# Binder variants against a HIT domain-containing protein

The target is a HIT domain-containing protein from the Terrabacteria group.

Target sequence: MKPAAACFVCQKVRGEIAIPGGLIYRDELVQATHLFPNRQGLVYLGYLMIEPLRHAPELADLTVEEAQAIGLLMSRLSRALKEILKAEHVYAFVLGDDVPHLHLHLVARHRGAPQQYRGVHVTEWPEAPRGGKAEIITLTARLHAFLAR

Starting binder: GDDAMEYLEEYLGIDPADLELLKEYNTDPSSPIHTVFILFDKKSKQYIKAKWSDELNAFLVEMKDA

Co-folded model of the target and the binder:
């Protein structure tokens, strides 16, 4: 059995896994979704994932067109997060220790985040706005509509 | 834990009666979130390895025919 058949991100792209809230954006090169709720059915609201449709392992593996598409989508979604959620700031980073298919984290910092939780640790803020599937559906629809303008 | 298995059974969409837990271990003993499950699906005759990913808030699942 080949490891590539077990890639979580590829499964999302192929529609083999139900995506809570559905797609925020998709074109021929890239897509965006909200981060899934955790095992308790909750997730930090405004935590987005941007992924190439092709199984590109890392940033270094992107084609020029893919890199341009990802960069543009990051900028458009950052603007959307600031307008829709009134985010004070937007964090962008790549990790990828678990799955070798590039997924870029784009995370809104909501108003009121205490200093100690700013940065990549913002999801540890106990009073951060969190929600489940219903809240993700609403947010996804607003982000999608924003991008259609 | 029992809650984790209930979640995993629903996530996989497999009847609990058909699913046998073979092994459960934690790759980081300081955190229950890093739990790995090795299961056997009696109906499909497949071994299943499911590892929770904190990065993705999802089980990463691999299946192998018995």

All structures and binding outcomes here are computed predictions, not laboratory measurements.

## An outlying loop and the fourth strand

Does A17D make the binder stick better to the target?

Prediction: No, binding stays roughly where it was. Neither alanine nor aspartate at this binder loop position keeps in contact with the target. The start remains the running best.

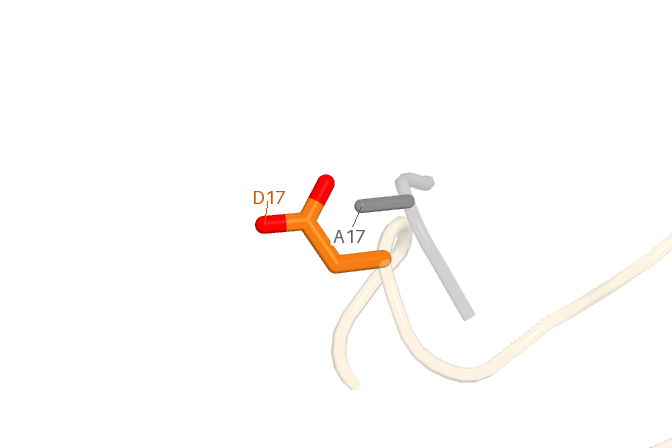
A17D, old side chain gray and new orange, with no target residue (blue in other close-ups) near enough to draw. Only one of the repeated predictions is pictured each time, with dashes for its possible hydrogen bonds; the text follows the consensus of the predictions, so the two can differ.

How does N57V fare against the running best?

Prediction: It fares better and is carried forward. In the binder's fourth strand, asparagine hydrogen-bonds to the backbone of target F36 and rests against F36, P37 and N38. Valine's nonpolar side chain gives up that bond and sits against target L35 and N38. Binder D3 replaces Y7 against target R39, forming a salt bridge, and binder Y11 gains a backbone hydrogen bond with target A18. These gains may outweigh the losses.

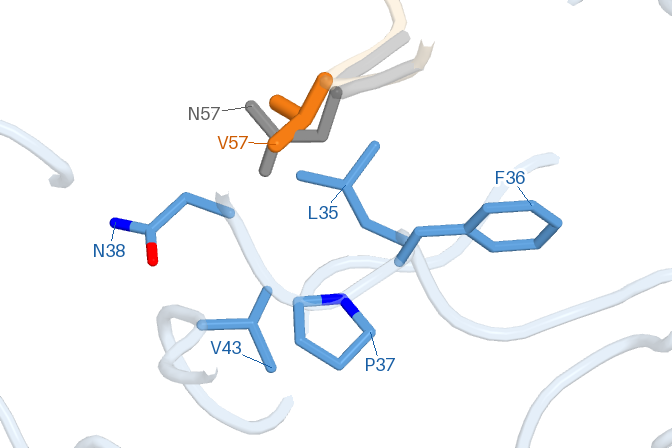
N57V with target L35, F36, P37, N38 and V43.

Is A58F a poorer binder than the running best?

Prediction: Yes, far poorer. Binder A58, in the same strand, lies against target F8. With phenylalanine the binder cannot be placed reliably, which suggests there is no room for a ring.

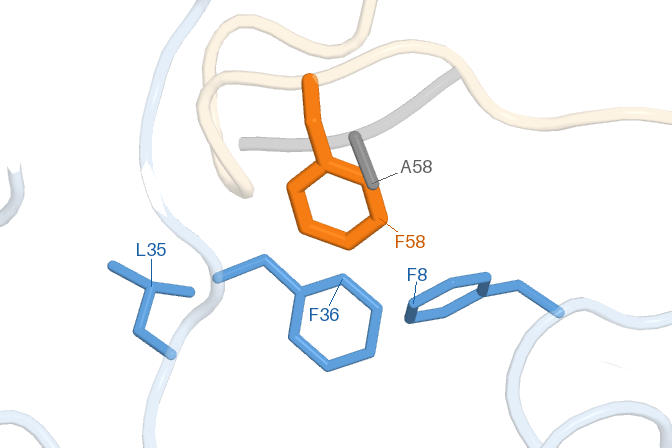
A58F with target F8, L35 and F36.

Would L12Y+E20I+V57N be worth keeping?

Prediction: Yes, binding improves greatly, making this the running best. In the binder's first helix, L12 only grazes target E16 and I17, whereas tyrosine lies against Q11 and I17 and hydrogen-bonds to Q11. Binder position 20, in the first strand, makes no lasting contact either way. Restored N57 regains its bond to the target F36 backbone and touches L35 through N38. Since the reverse change at 57 helps on its own, tyrosine is a plausible contributor, but no design isolates it.

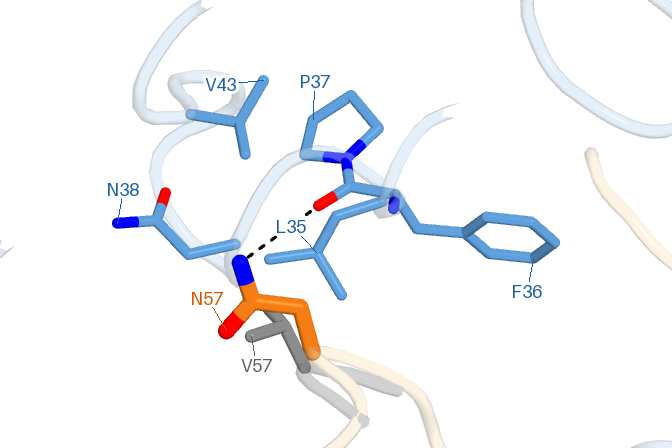
V57N with target L35, F36, P37, N38 and V43.

What outcome would you anticipate from N57R?

Prediction: A large decline. Arginine keeps only the contact with target L35, and binder H34 loses its backbone bond to target R39. Valine does well without bonding to target F36, so the likelier trouble is arginine's length or positive charge.

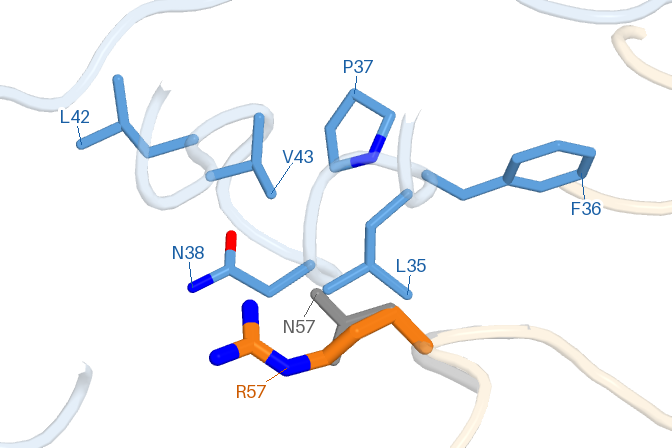
N57R with target L35, F36, P37, N38, L42 and V43.

## The loop at 54–56 and the strands around it

Would dropping D54H+E55Y+L56M mean missing a better binder?

Prediction: No, drop it; binding declines sharply. In this binder loop, E55 hydrogen-bonds to target H103, H105 and the backbone of G96 and D97. Tyrosine loses all these bonds and simply leans on target L95 and D98. Binder position 54 loses a faint contact with target D98, while methionine keeps leucine's partners and adds target M49. Losing the carboxylate's bonds is the likeliest cause, though the changes are not separated.

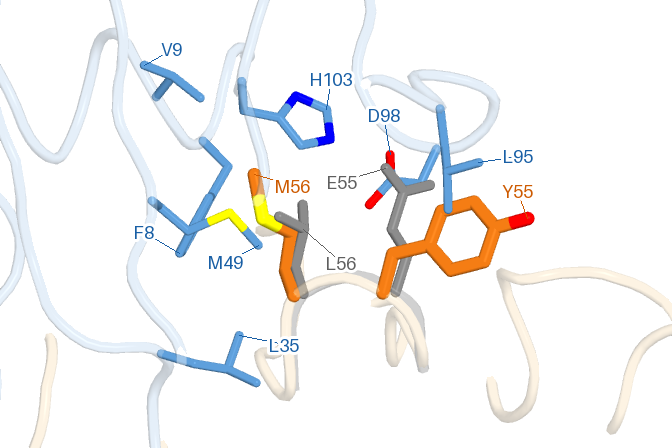
E55Y+L56M with target residues including F8, M49, L95, D98 and H103.

Does M5K+T35N make the binder stick better?

Prediction: Yes, binding improves, and this becomes the running best. Binder position 5, in the first helix, has no stable target contact, and position 35, in the second strand, only brushes target R39 before and after. Elsewhere, binder I33 and F59 settle against R39, while binder E55 lets go of target H105. The benefit may be indirect, and neither change can be credited alone.

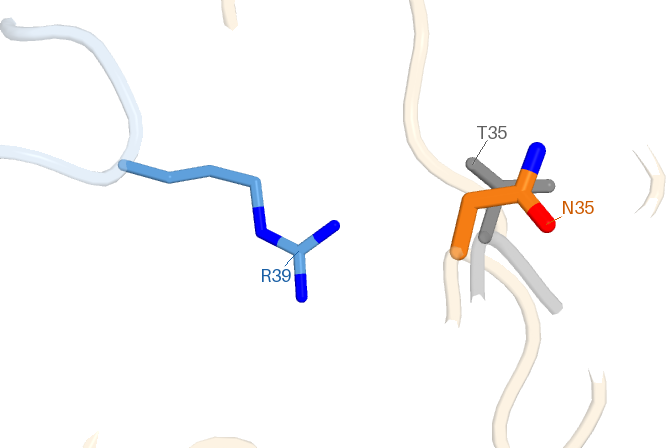
T35N with target R39.

How does W52Q+E62V compare with the running best?

Prediction: It fares worse. In the binder's third strand, W52 lays its broad ring against target N38 and R39, whereas glutamine offers just a hydrogen bond to R39. Binder I33 and H34 also lose hold of that arginine. Fourth-strand position 62 touches target A6 either way, so the missing ring is the more probable cause.

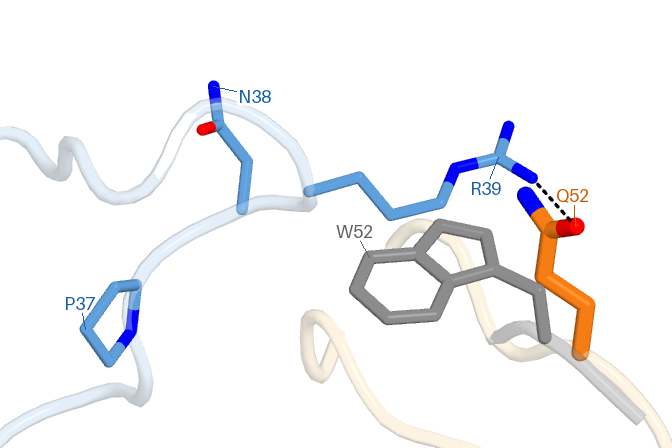
W52Q with target P37, N38 and R39.

Is V61S a poorer binder than the running best?

Prediction: Yes, a poorer one. This fourth-strand position bonds to target Q11 through its backbone with either side chain, so its own contacts do not explain the decline. Serine may support the strand less well, and the contacts of binder E55 also shift.

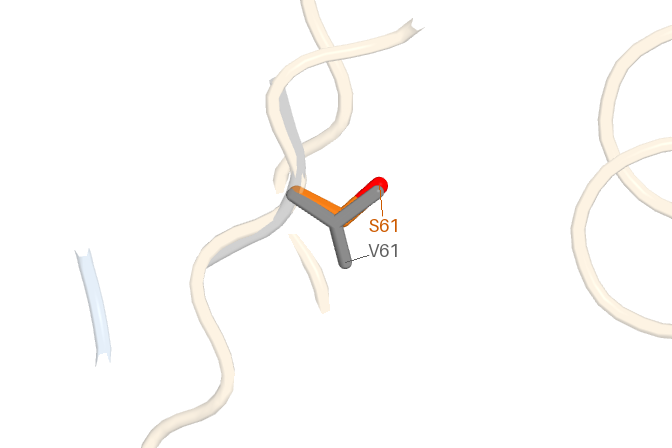
V61S, with no target residue near enough to draw.

If L56I were adopted, would it be worth keeping?

Prediction: Not especially; binding barely changes, so leucine stays. Both side chains reach from the binder loop to target F8, V99 and H103, a largely nonpolar patch that seems to accept either shape.

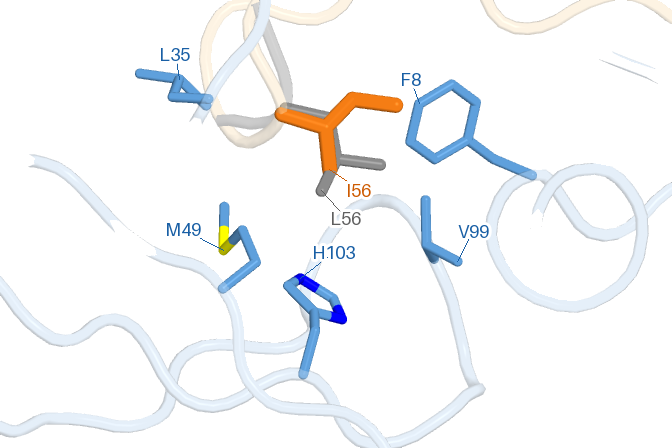
L56I with target F8, L35, M49, V99 and H103.

## Around target R39 and F8

What would you expect from F59Q?

Prediction: A decline. Binder F59, in the fourth strand, rests against target R39, and aromatic rings generally pair well with arginine. Glutamine leaves that partner and only skims target F8, while binder H34 loses its backbone bond to R39.

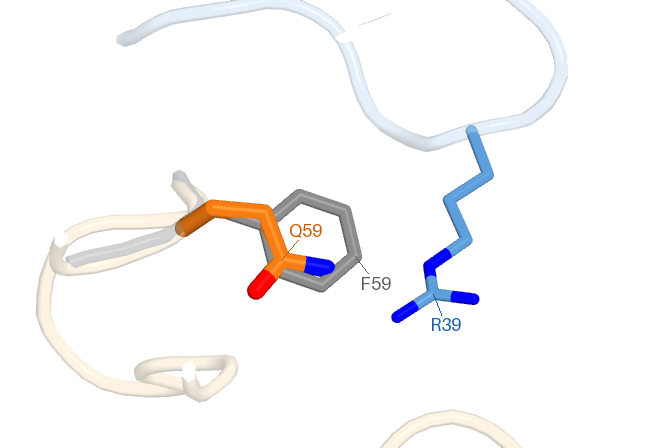
F59Q with target R39.

Would leaving out F59D mean missing a better binder?

Prediction: No, binding declines. Aspartate forms a salt bridge with target R39, but the ring contact goes, as does the bond from binder H34. Opposite charge apparently cannot make up for them.

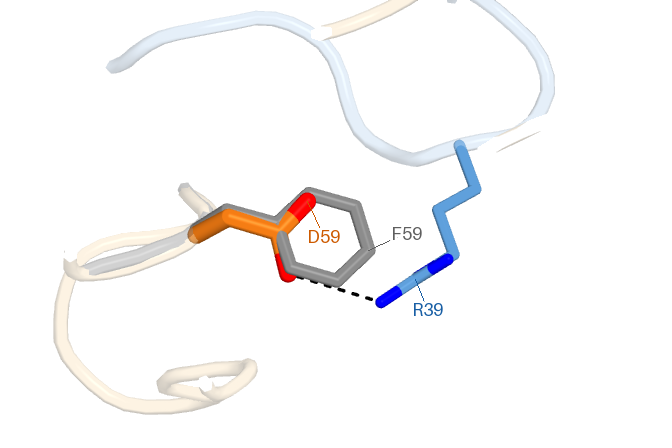
F59D with target R39.

Does H34W+N35Y+L60Y strengthen the binder's hold?

Prediction: No, it makes binding much worse. Binder loop position 34 keeps its backbone bond to target R39, and position 35 loses its faint touch there. In the fourth strand, L60 fits against target F8, D98 and V99. Tyrosine leaves D98, reaches target A6 and C7, and hydrogen-bonds to the A6 backbone. Added bulk may strain the fit despite the new contacts, but no single change can be blamed.

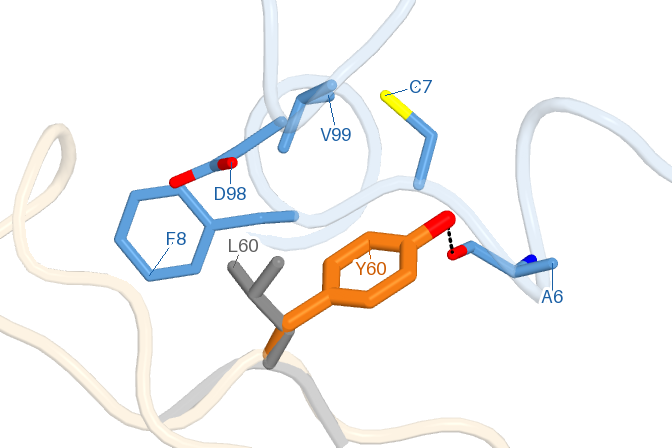
L60Y with target A6, C7, F8, D98 and V99.

How does Y7S+V61L+M63S fare beside the running best?

Prediction: About equally, and it is not carried forward. Binder helix position 7 loses a marginal contact with target F36. In the fourth strand, position 61 trades its backbone bond to target Q11 for a light touch on A6, and position 63 stays out of contact. Binder Y12 also releases Q11, but a new salt bridge from binder E10 to target K133 may help compensate.

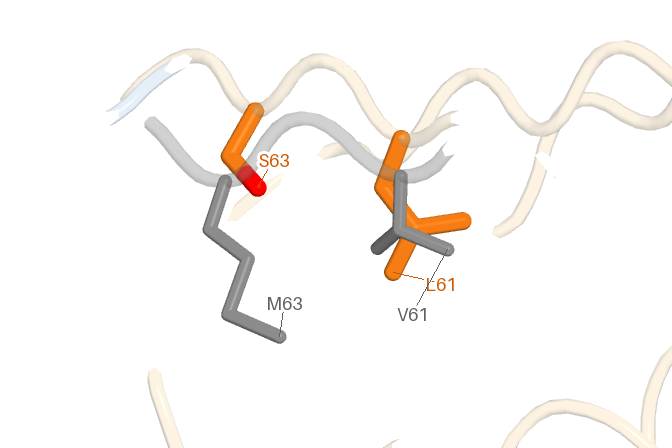
V61L+M63S, with no target residue near enough to draw.

Is F59W a poorer binder than the running best?

Prediction: Yes, it is poorer. Tryptophan still lies against target R39, so the contacts give no clear reason. Taken with glutamine and aspartate, it suggests the site prefers a nonpolar ring of phenylalanine's size.

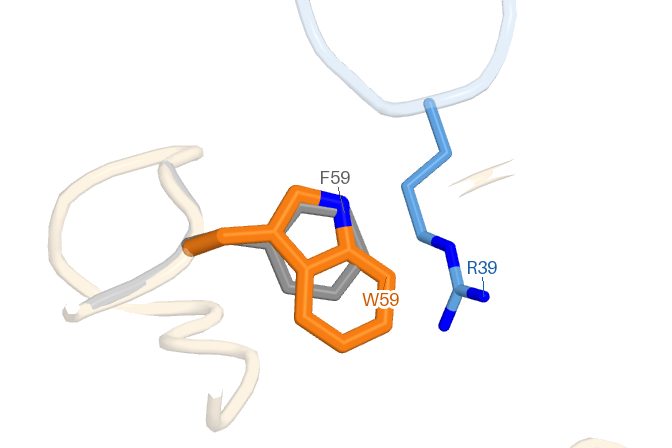
F59W with target R39.

Would N26L+I33L+H34P be worth adopting?

Prediction: Not especially; binding hardly moves, and the running best stands. All three lie in binder loops. Position 26 has no lasting target contact, leucine at 33 meets target R39 as isoleucine does, and proline at 34 preserves the backbone bond to R39, which needs no histidine side chain.

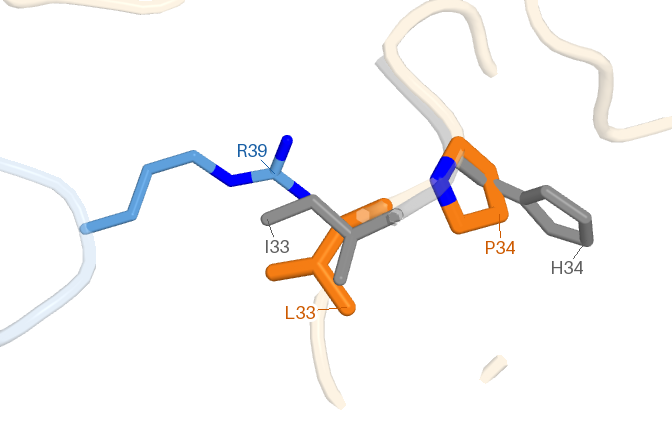
I33L+H34P with target R39.

## The whole interface

The best design overall carries M5K+L12Y+E20I+T35N, with position 57 back at asparagine, and is predicted to bind far better than the start.

Final binder: GDDAKEYLEEYYGIDPADLILLKEYNTDPSSPIHNVFILFDKKSKQYIKAKWSDELNAFLVEMKDA

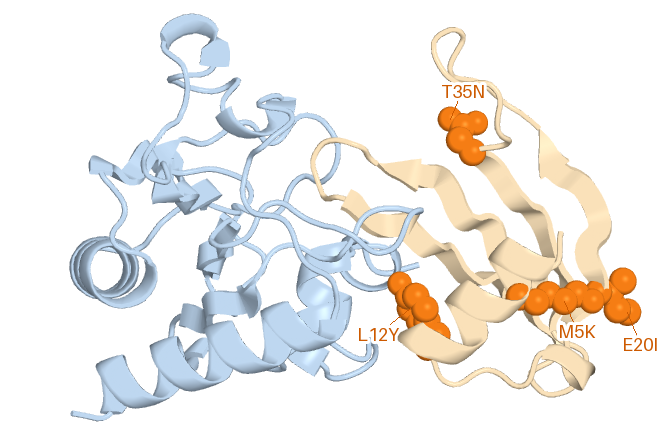
The final complex, target pale blue and binder pale orange, with side chains that differ from the start as orange spheres.

What does this target want from a binder?

Around target F8, the predictions favor nonpolar side chains of modest size: leucine or isoleucine at binder position 56, alanine at 58 and probably leucine at 60. Against target R39 they favor binder F59 and probably W52, supported by an aliphatic residue at 33 and the backbone at 34.

The best model also uses binder E55 to hydrogen-bond to target H103 and the G96–D98 backbone, and binder Y11 and Y12 to cover target I17. Binder position 57 suits a compact asparagine or valine. K5, I20 and N35 belong to favored combinations, though their individual roles are unresolved.

The predictions argue against phenylalanine at 58, arginine at 57, serine at 61, and glutamine, aspartate or tryptophan at 59. Tyrosine at 55 or 60 and glutamine at 52 are also suspect, although each appears only alongside other changes.